# Varying a nanobody against a cupin barrel protein

Our target was the Cupin 2 conserved barrel domain protein.

Target sequence: MTDTDQLATRTERRRLDDLEETPHAHVFDGEPRTVRLELAAGEGVPAHRHPERTIVCHVLKGTLEIRLGDEEYVLEAGELLKFDGRQEIAPEARTDATALLVLAPRADD

Starting nanobody: QVQLVESGGALVQPGGSLRLSCAASGFTVSKAILRWYRQAPGKEREWVAGMAAVIDEISYEDSVKGRFTISRDDARNTVYLQMNSLKPEDTAVYYCNVALLREYWGQGTQVTVSS

Modelled complex:
């Protein structure tokens, strides 16, 4: 099979600033799951898990604290964090903050 | 003001089925983290099933995989738990839990599996 549908999915393009949903905005359809997280200062998401995911968080604006189990990570704009979704995850914005989350299917490693 | 109303709990024989509902008002289920918990007498509350609605990710506690199904109806703003092949050890009060910026709990619905 050599047709394009067997070799590649459709290319999608989005501008993050055009998305309206908060705190989570759906960026692309399908895999990899891609979400814009937008939180006002002091807002957070209650502890949760994504057991089937490996997650990359890229902070685009502001300062975001992410609690992973018993550890805390403070991320400034421009920083990235990669983590396992099987642990408890609780992000909290220290300032108004925007981050891009890519939630990929968990690999065997 | 957020309200969660669970329903559907009943007495059922082993091997039977029940469908639990959690009707939400004051927030939108399609944007939230949706979960079911249960608590048997004298035991700690335990997680049963969850759905991260924004990414359509569903997960289950091992003992209920293949028997229980979490779902939602966005038009009715309702979360469901379909429970099949029920066993006596599934006897518990079942709680709906939803989270967006805050976490909210329902008051629970009793499920009893007994002959």
């Amino acid at each position: 099979m050599t047709d394009t549908d067997q070799l590649a999915t459709r290319t999608e393009r989005r501008r993050l600033d055009d998305l309206e949903e908060t705190p989570h905005a759906h960026v692309f359809d399908g895999e990899p799951r891609t979400v814009r997280l937008e939180l006002a200062a002091g807002e957070g998401v209650p502890a949760h898990r994504h057991p089937e995911r490996t997650i990359v968080c890229h902070v685009l604006k502001g300062t975001l604290e992410i609690r992973l189990g018993d550890e805390e990570y403070v991320l400034e704009a421009g920083e990235l964090l990669k983590f396992d979704g099987r642990q408890e995850i609780a992000p909290e914005a220290r300032t108004d903050a925007t981050a891009l989350l890519v939630l990929a299917p968990r690999a065997d490693d | 003001q957020v309200q969660l109303v669970e329903s559907g709990g009943a007495l059922v024989q082993p091997g039977g089925s029940l469908r639990l509902s959690c009707a939400a008002s004051g927030f939108t289920v399609s944007k939230a983290i949706l979960r079911w918990y249960r608590q048997a007498p004298g035991k700690e509350r335990e997680w049963v099933a969850g759905m991260a609605a924004v990414i359509d990710e569903i997960s289950y506690e091992d003992s209920v995989k293949g028997r229980f199904t979490i779902s939602r109806d966005d038009a009715r703003n309702t979360v469901y738990l379909q429970m099949n092949s029920l066993k006596p050890e599934d006897t518990a009060v079942y709680y709906c839990n939803v989270a967006l910026l805050r976490e909210y709990w329902g008051q629970g619905t009793q499920v009893t599996v007994s002959s």

Every structure and outcome here was computed, and none was confirmed by experiment.

## L100M

We begin in the binder's CDR3, where L100 lay against target P23. Adding L100M was predicted to weaken binding relative to the starting design, our first reference. The variant could not be placed reliably on the target, so its contacts offered no explanation.

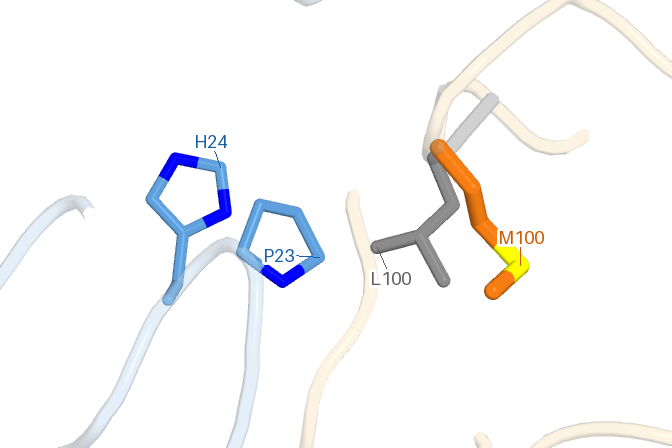
L100M beside target P23 and H24, with the old side chain gray, the new one orange and target residues blue. In every panel, a dashed line is a polar contact in that particular model; a bond that most other predictions lack is treated as absent in the text.

## V54M

Over in CDR2, V54 touched target H24 and V35, and its backbone hydrogen-bonded to target H26. In the V54M variant, predicted recognition was poorer than in the reference. No dependable pose emerged; perhaps methionine was too long for the space.

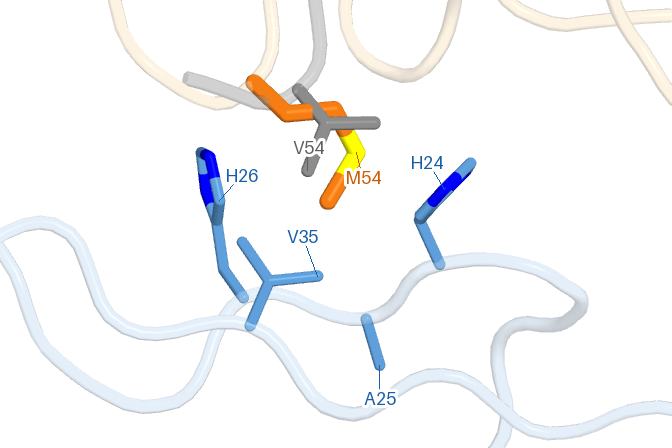
V54M among target H24, A25, H26 and V35.

## I55V

Next door, binder I55 rested on target R33 and L103. Versus the reference, I55V was predicted to bind worse. Its placement was uncertain, but valine, one carbon smaller, may have fallen short of those partners.

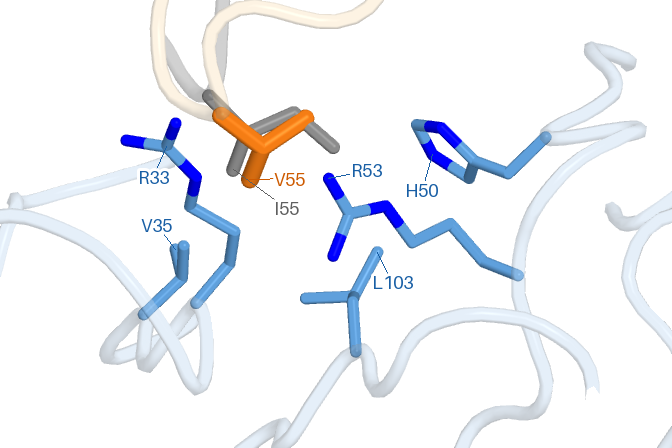
I55V with target R33, V35 and L103.

## V54Q

Back at binder V54, glutamine replaced the small hydrophobic group beside target H24 and V35. Adding V54Q was expected to make binding much weaker. No convincing complex formed, and a longer, polar side chain plausibly suited this spot poorly.

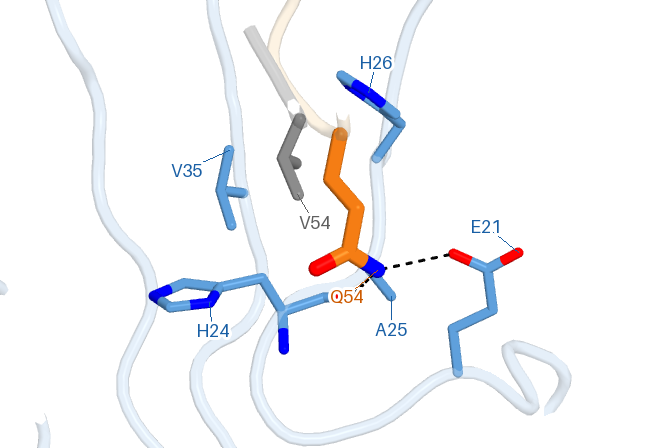
V54Q near target H24, H26 and V35.

## L101K

In CDR3, L101 leaned on target P23 and E43. In the L101K variant, predicted recognition roughly equalled that of the reference, which stayed unchanged.

Lysine kept those contacts, hydrogen-bonded to target T22 and formed a salt bridge with E43. Elsewhere, binder D56 gained a salt bridge to target R33, while binder L100 left P23. That loss, and the cost of stripping water from charges, may have cancelled the gains.

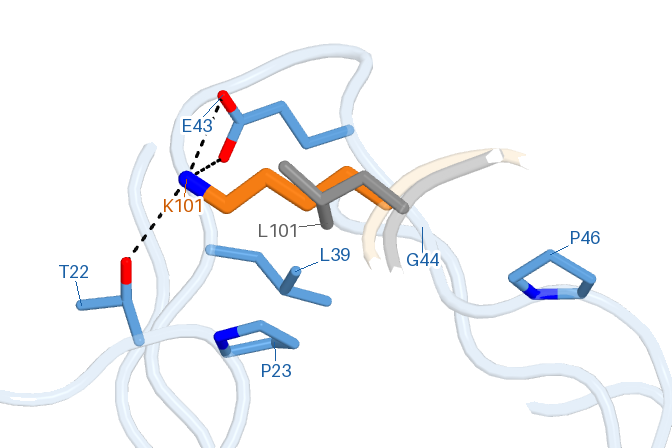
L101K beside target T22, P23 and E43.

## I55E

What about an acid in place of binder I55, which touched target R33 and L103? Versus the reference, I55E was predicted to bind far worse. It had no trustworthy pose. Despite the nearby arginine, nonpolar packing probably mattered more here than charge pairing.

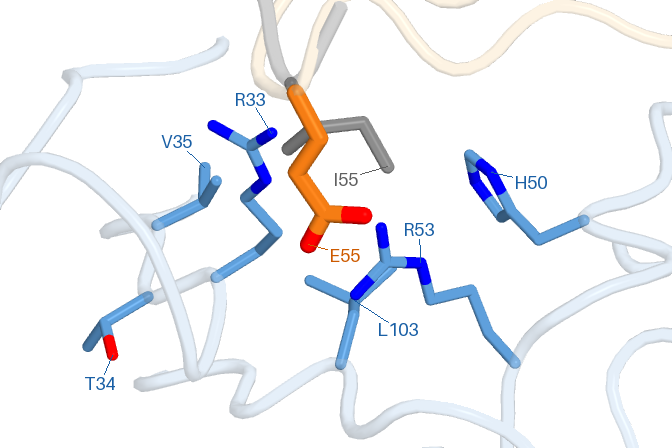
I55E, laid onto the earlier design's pose, near target R33 and L103.

## V54S

Serine then replaced binder V54 against target H24 and V35. Adding V54S was expected to weaken binding greatly, and the bound arrangement was unresolved. With methionine and glutamine, this suggested that shape mattered here and hydrophobicity mattered more.

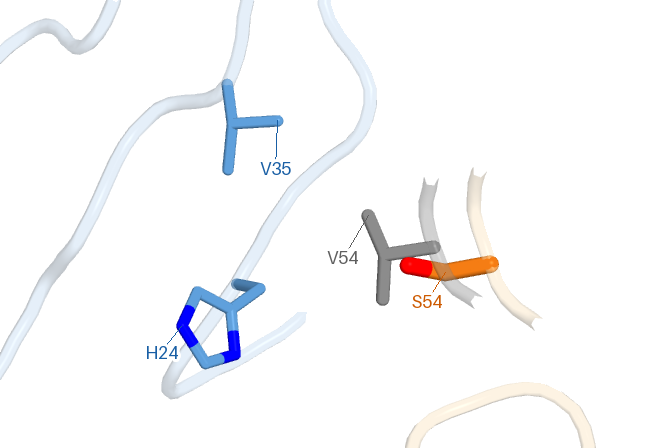
V54S, laid onto the earlier design's pose, with target H24 and V35.

## E57D

CDR2's E57 hydrogen-bonded to target H50 and the backbone of target E52, and formed a salt bridge with target R53. In the E57D variant, predicted recognition improved, and this became the reference.

Aspartate gave up the backbone bond but kept the H50 bond and the salt bridge, and now packed against R53. Binder framework residue K65 also gained a salt bridge to target E52. The shorter acid may have let the surfaces settle closer.

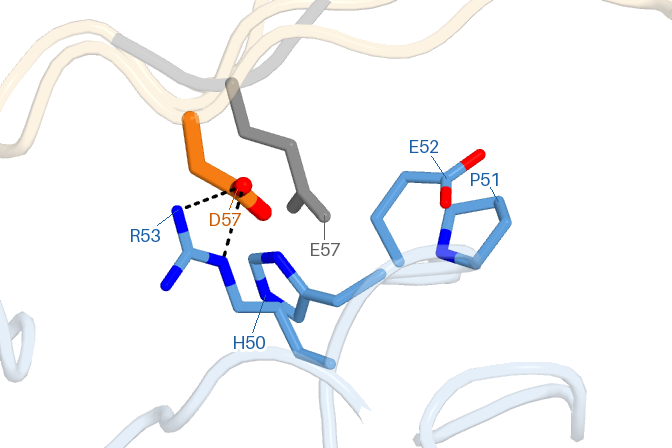
E57D among target H50, P51, E52 and R53.

## L100W

With D57 carried forward, tryptophan replaced binder L100 on target P23. Versus the reference, L100W was predicted to bind worse. The large ring still reached only P23, apparently adding bulk without finding another partner.

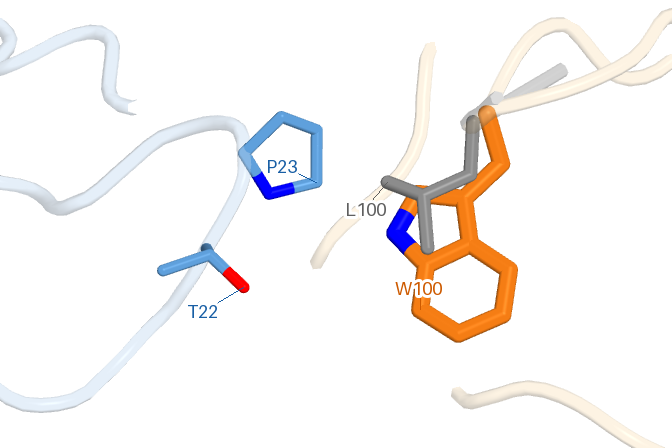
L100W beside target T22 and P23.

## L101V

The next substitution shortened binder L101, which touched target P23 and E43. Adding L101V was expected to make binding far weaker. The variant found no reliable position; valine, branching close to the backbone, may have lacked the reach.

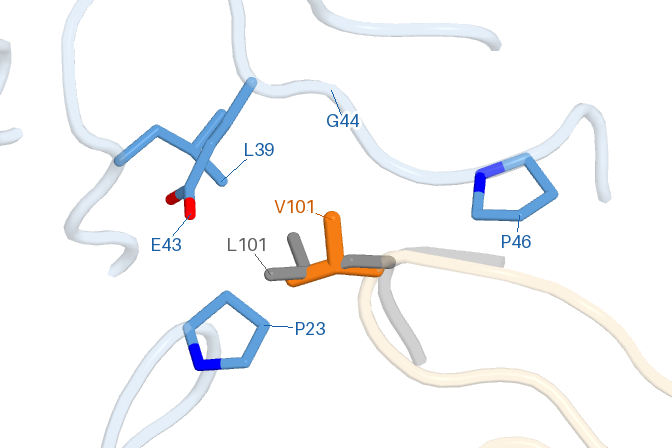
L101V near target P23, L39 and E43.

## D57V

Binder D57 held target H50 by a hydrogen bond and target R53 by a salt bridge. In the D57V variant, predicted recognition was much poorer than in the reference. Its pose was uncertain, but valine can make neither interaction, which likely explained the drop.

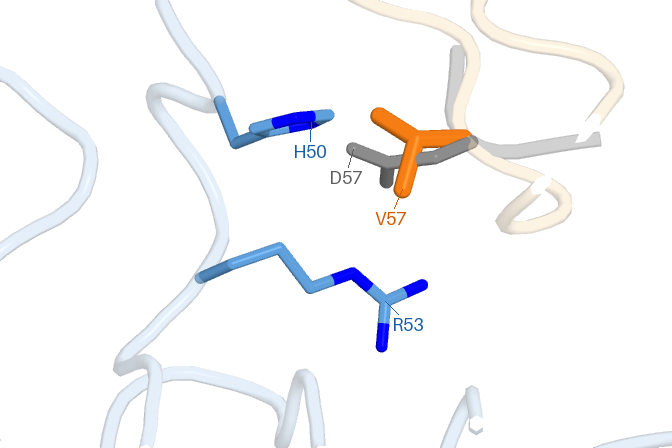
D57V, laid onto the earlier design's pose, with target H50 and R53.

## L101Y

Tyrosine then took the place of binder L101 against target P23 and E43. Versus the reference, L101Y was predicted to bind better, and it joined D57 in the new reference.

Y101 preserved the old contacts, reached target L39 and hydrogen-bonded to target T22. A ring with a polar tip seemed well matched to this partly hydrophobic, partly polar patch.

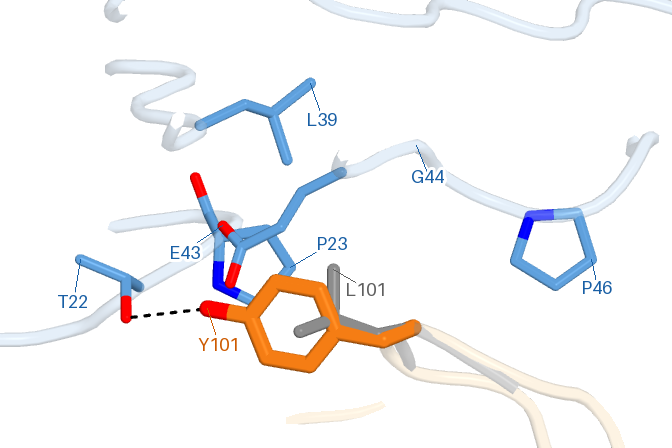
L101Y among target T22, P23, L39 and E43.

## L100M alongside D57 and Y101

Binder L100 still lay on target P23 when methionine was tried again. Adding L100M this time was expected to make little difference to binding, and leucine stayed.

M100 touched P23 just as leucine had. The same substitution had hurt the starting design, so the improved contacts elsewhere may have made the interface more tolerant.

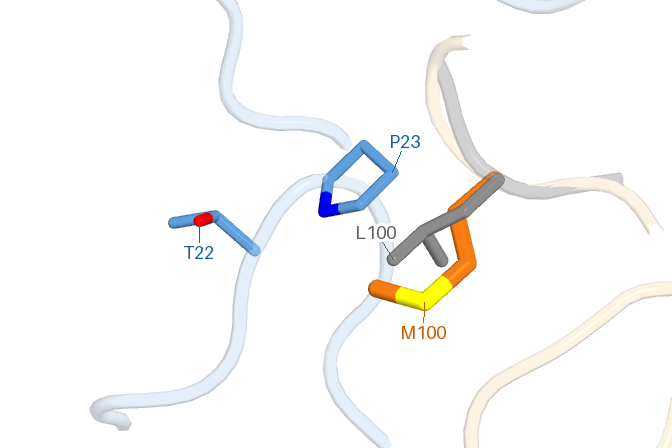
L100M with target T22 and P23.

## A52Q

In CDR2, A52 only grazed target H50. In the A52Q variant, predicted recognition improved over the reference, and Q52 was carried forward too.

Glutamine lay against H50 and hydrogen-bonded to target H24. It probably filled space that alanine had left empty, bringing its amide within reach of a partner.

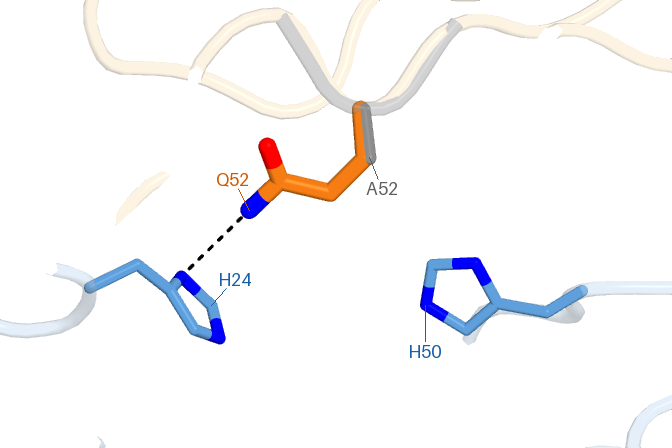
A52Q with target H24 and H50.

## Y101R

Binder Y101 hydrogen-bonded to target T22 and covered target P23, L39 and E43. Versus the reference, Y101R was predicted to bind worse.

Arginine kept the T22 bond and added a salt bridge with E43, but lost P23 and L39. As with lysine, pairing charges brought no net gain; the ring's packing appeared to be worth more.

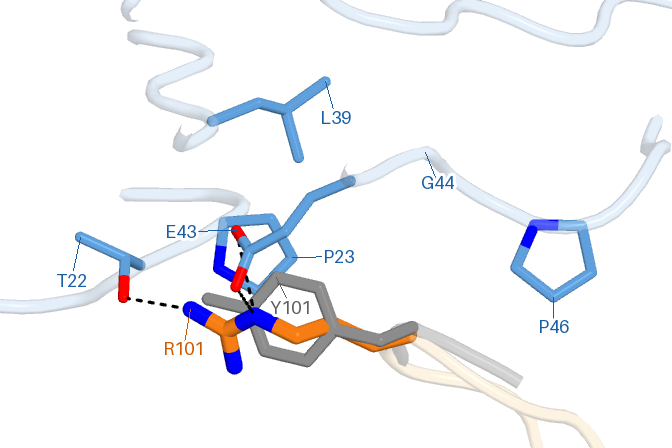
Y101R near target T22, P23, L39 and E43.

## S59L

CDR2's small S59 sat against target P51. Adding S59L was expected to weaken binding sharply.

Leucine touched target P51 and E52, and binder V54 picked up target V35. However, binder Q52 and D57 lost their hydrogen bonds to target H24 and H50, respectively, and V54 left target A25. The extra bulk may have shifted the whole loop.

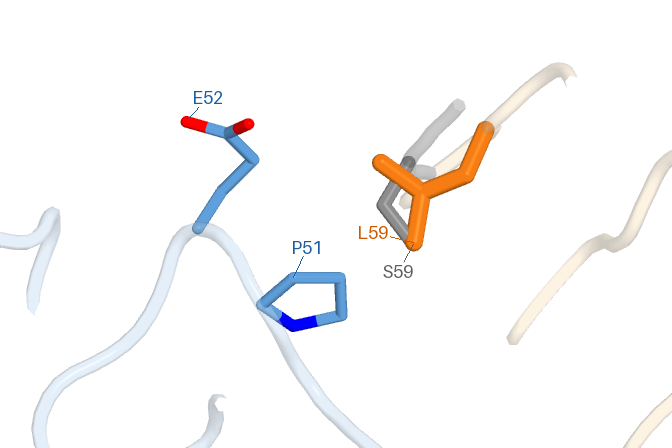
S59L beside target P51 and E52.

## I55W

Binder I55 still touched target R33 and L103, and by now had a backbone hydrogen bond to R33. In the I55W variant, predicted recognition was far poorer than in the reference. No credible pose emerged. Tryptophan was probably too large for a site where smaller and charged replacements had also fared worse.

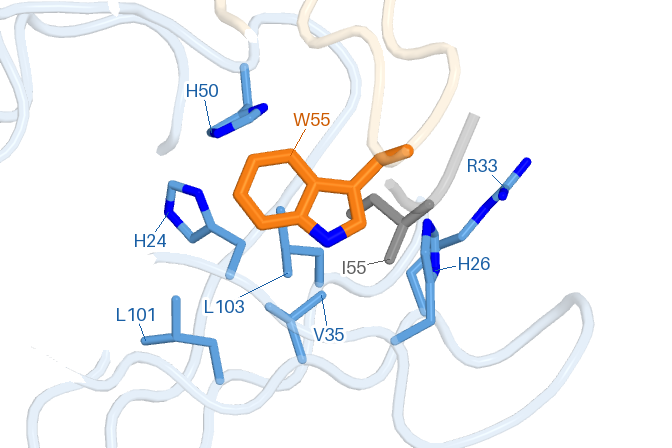
I55W among target R33, V35, H50 and L103.

## D56G

CDR2's D56 merely brushed target R33. Versus the reference, D56G was predicted to bind far worse.

Glycine made no lasting contact. Binder K31 lost its salt bridge to target E21, while binder V54 and D57 lost their packing on target A25 and R53, respectively. Aspartate may have supported a loop shape that flexible glycine could not hold.

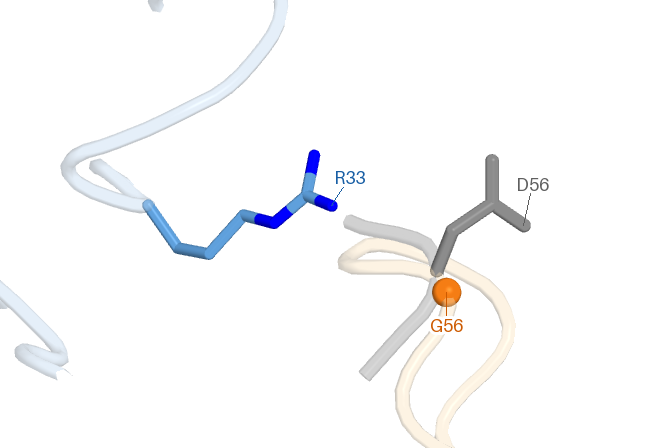
D56G beside target R33.

## E57D, L101Y and A52Q together

The best design carried E57D, L101Y and A52Q. It was predicted to bind far better than the start, and its interface was modelled with confidence.

Final sequence: QVQLVESGGALVQPGGSLRLSCAASGFTVSKAILRWYRQAPGKEREWVAGMQAVIDDISYEDSVKGRFTISRDDARNTVYLQMNSLKPEDTAVYYCNVALYREYWGQGTQVTVSS

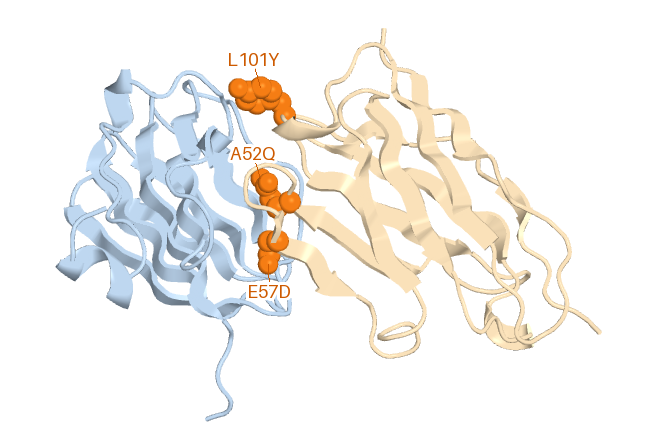
The whole final complex, with the target pale blue, the binder pale orange and the side chains changed by A52Q, E57D and L101Y as orange spheres.

So what did this target want? In CDR2, the predictions favored closely fitting hydrophobic residues: V54 against target H24, A25 and H26, and I55 against target R33 and L103. Around them, they favored polar groups of suitable length, with glutamine at 52 reaching target H24 and H50, and a short acid at 57 pairing with target H50 and R53.

In CDR3, they favored leucine at 100 on target P23, with methionine tolerated in the improved background, and tyrosine at 101, combining packing with a hydrogen bond. CDR1's K31, I33 and R35, framework W47 and K65, and CDR3's A99 and E103 also met the target, though their preferences went untested.

The predictions argued against polarity or a change of size at binder 54 and 55, losing the acid at 57, and bulk at 59 or 100. They also disfavored shortening 101 or trading its ring for a positive charge, and putting glycine at 56, however little that position seemed to touch the target.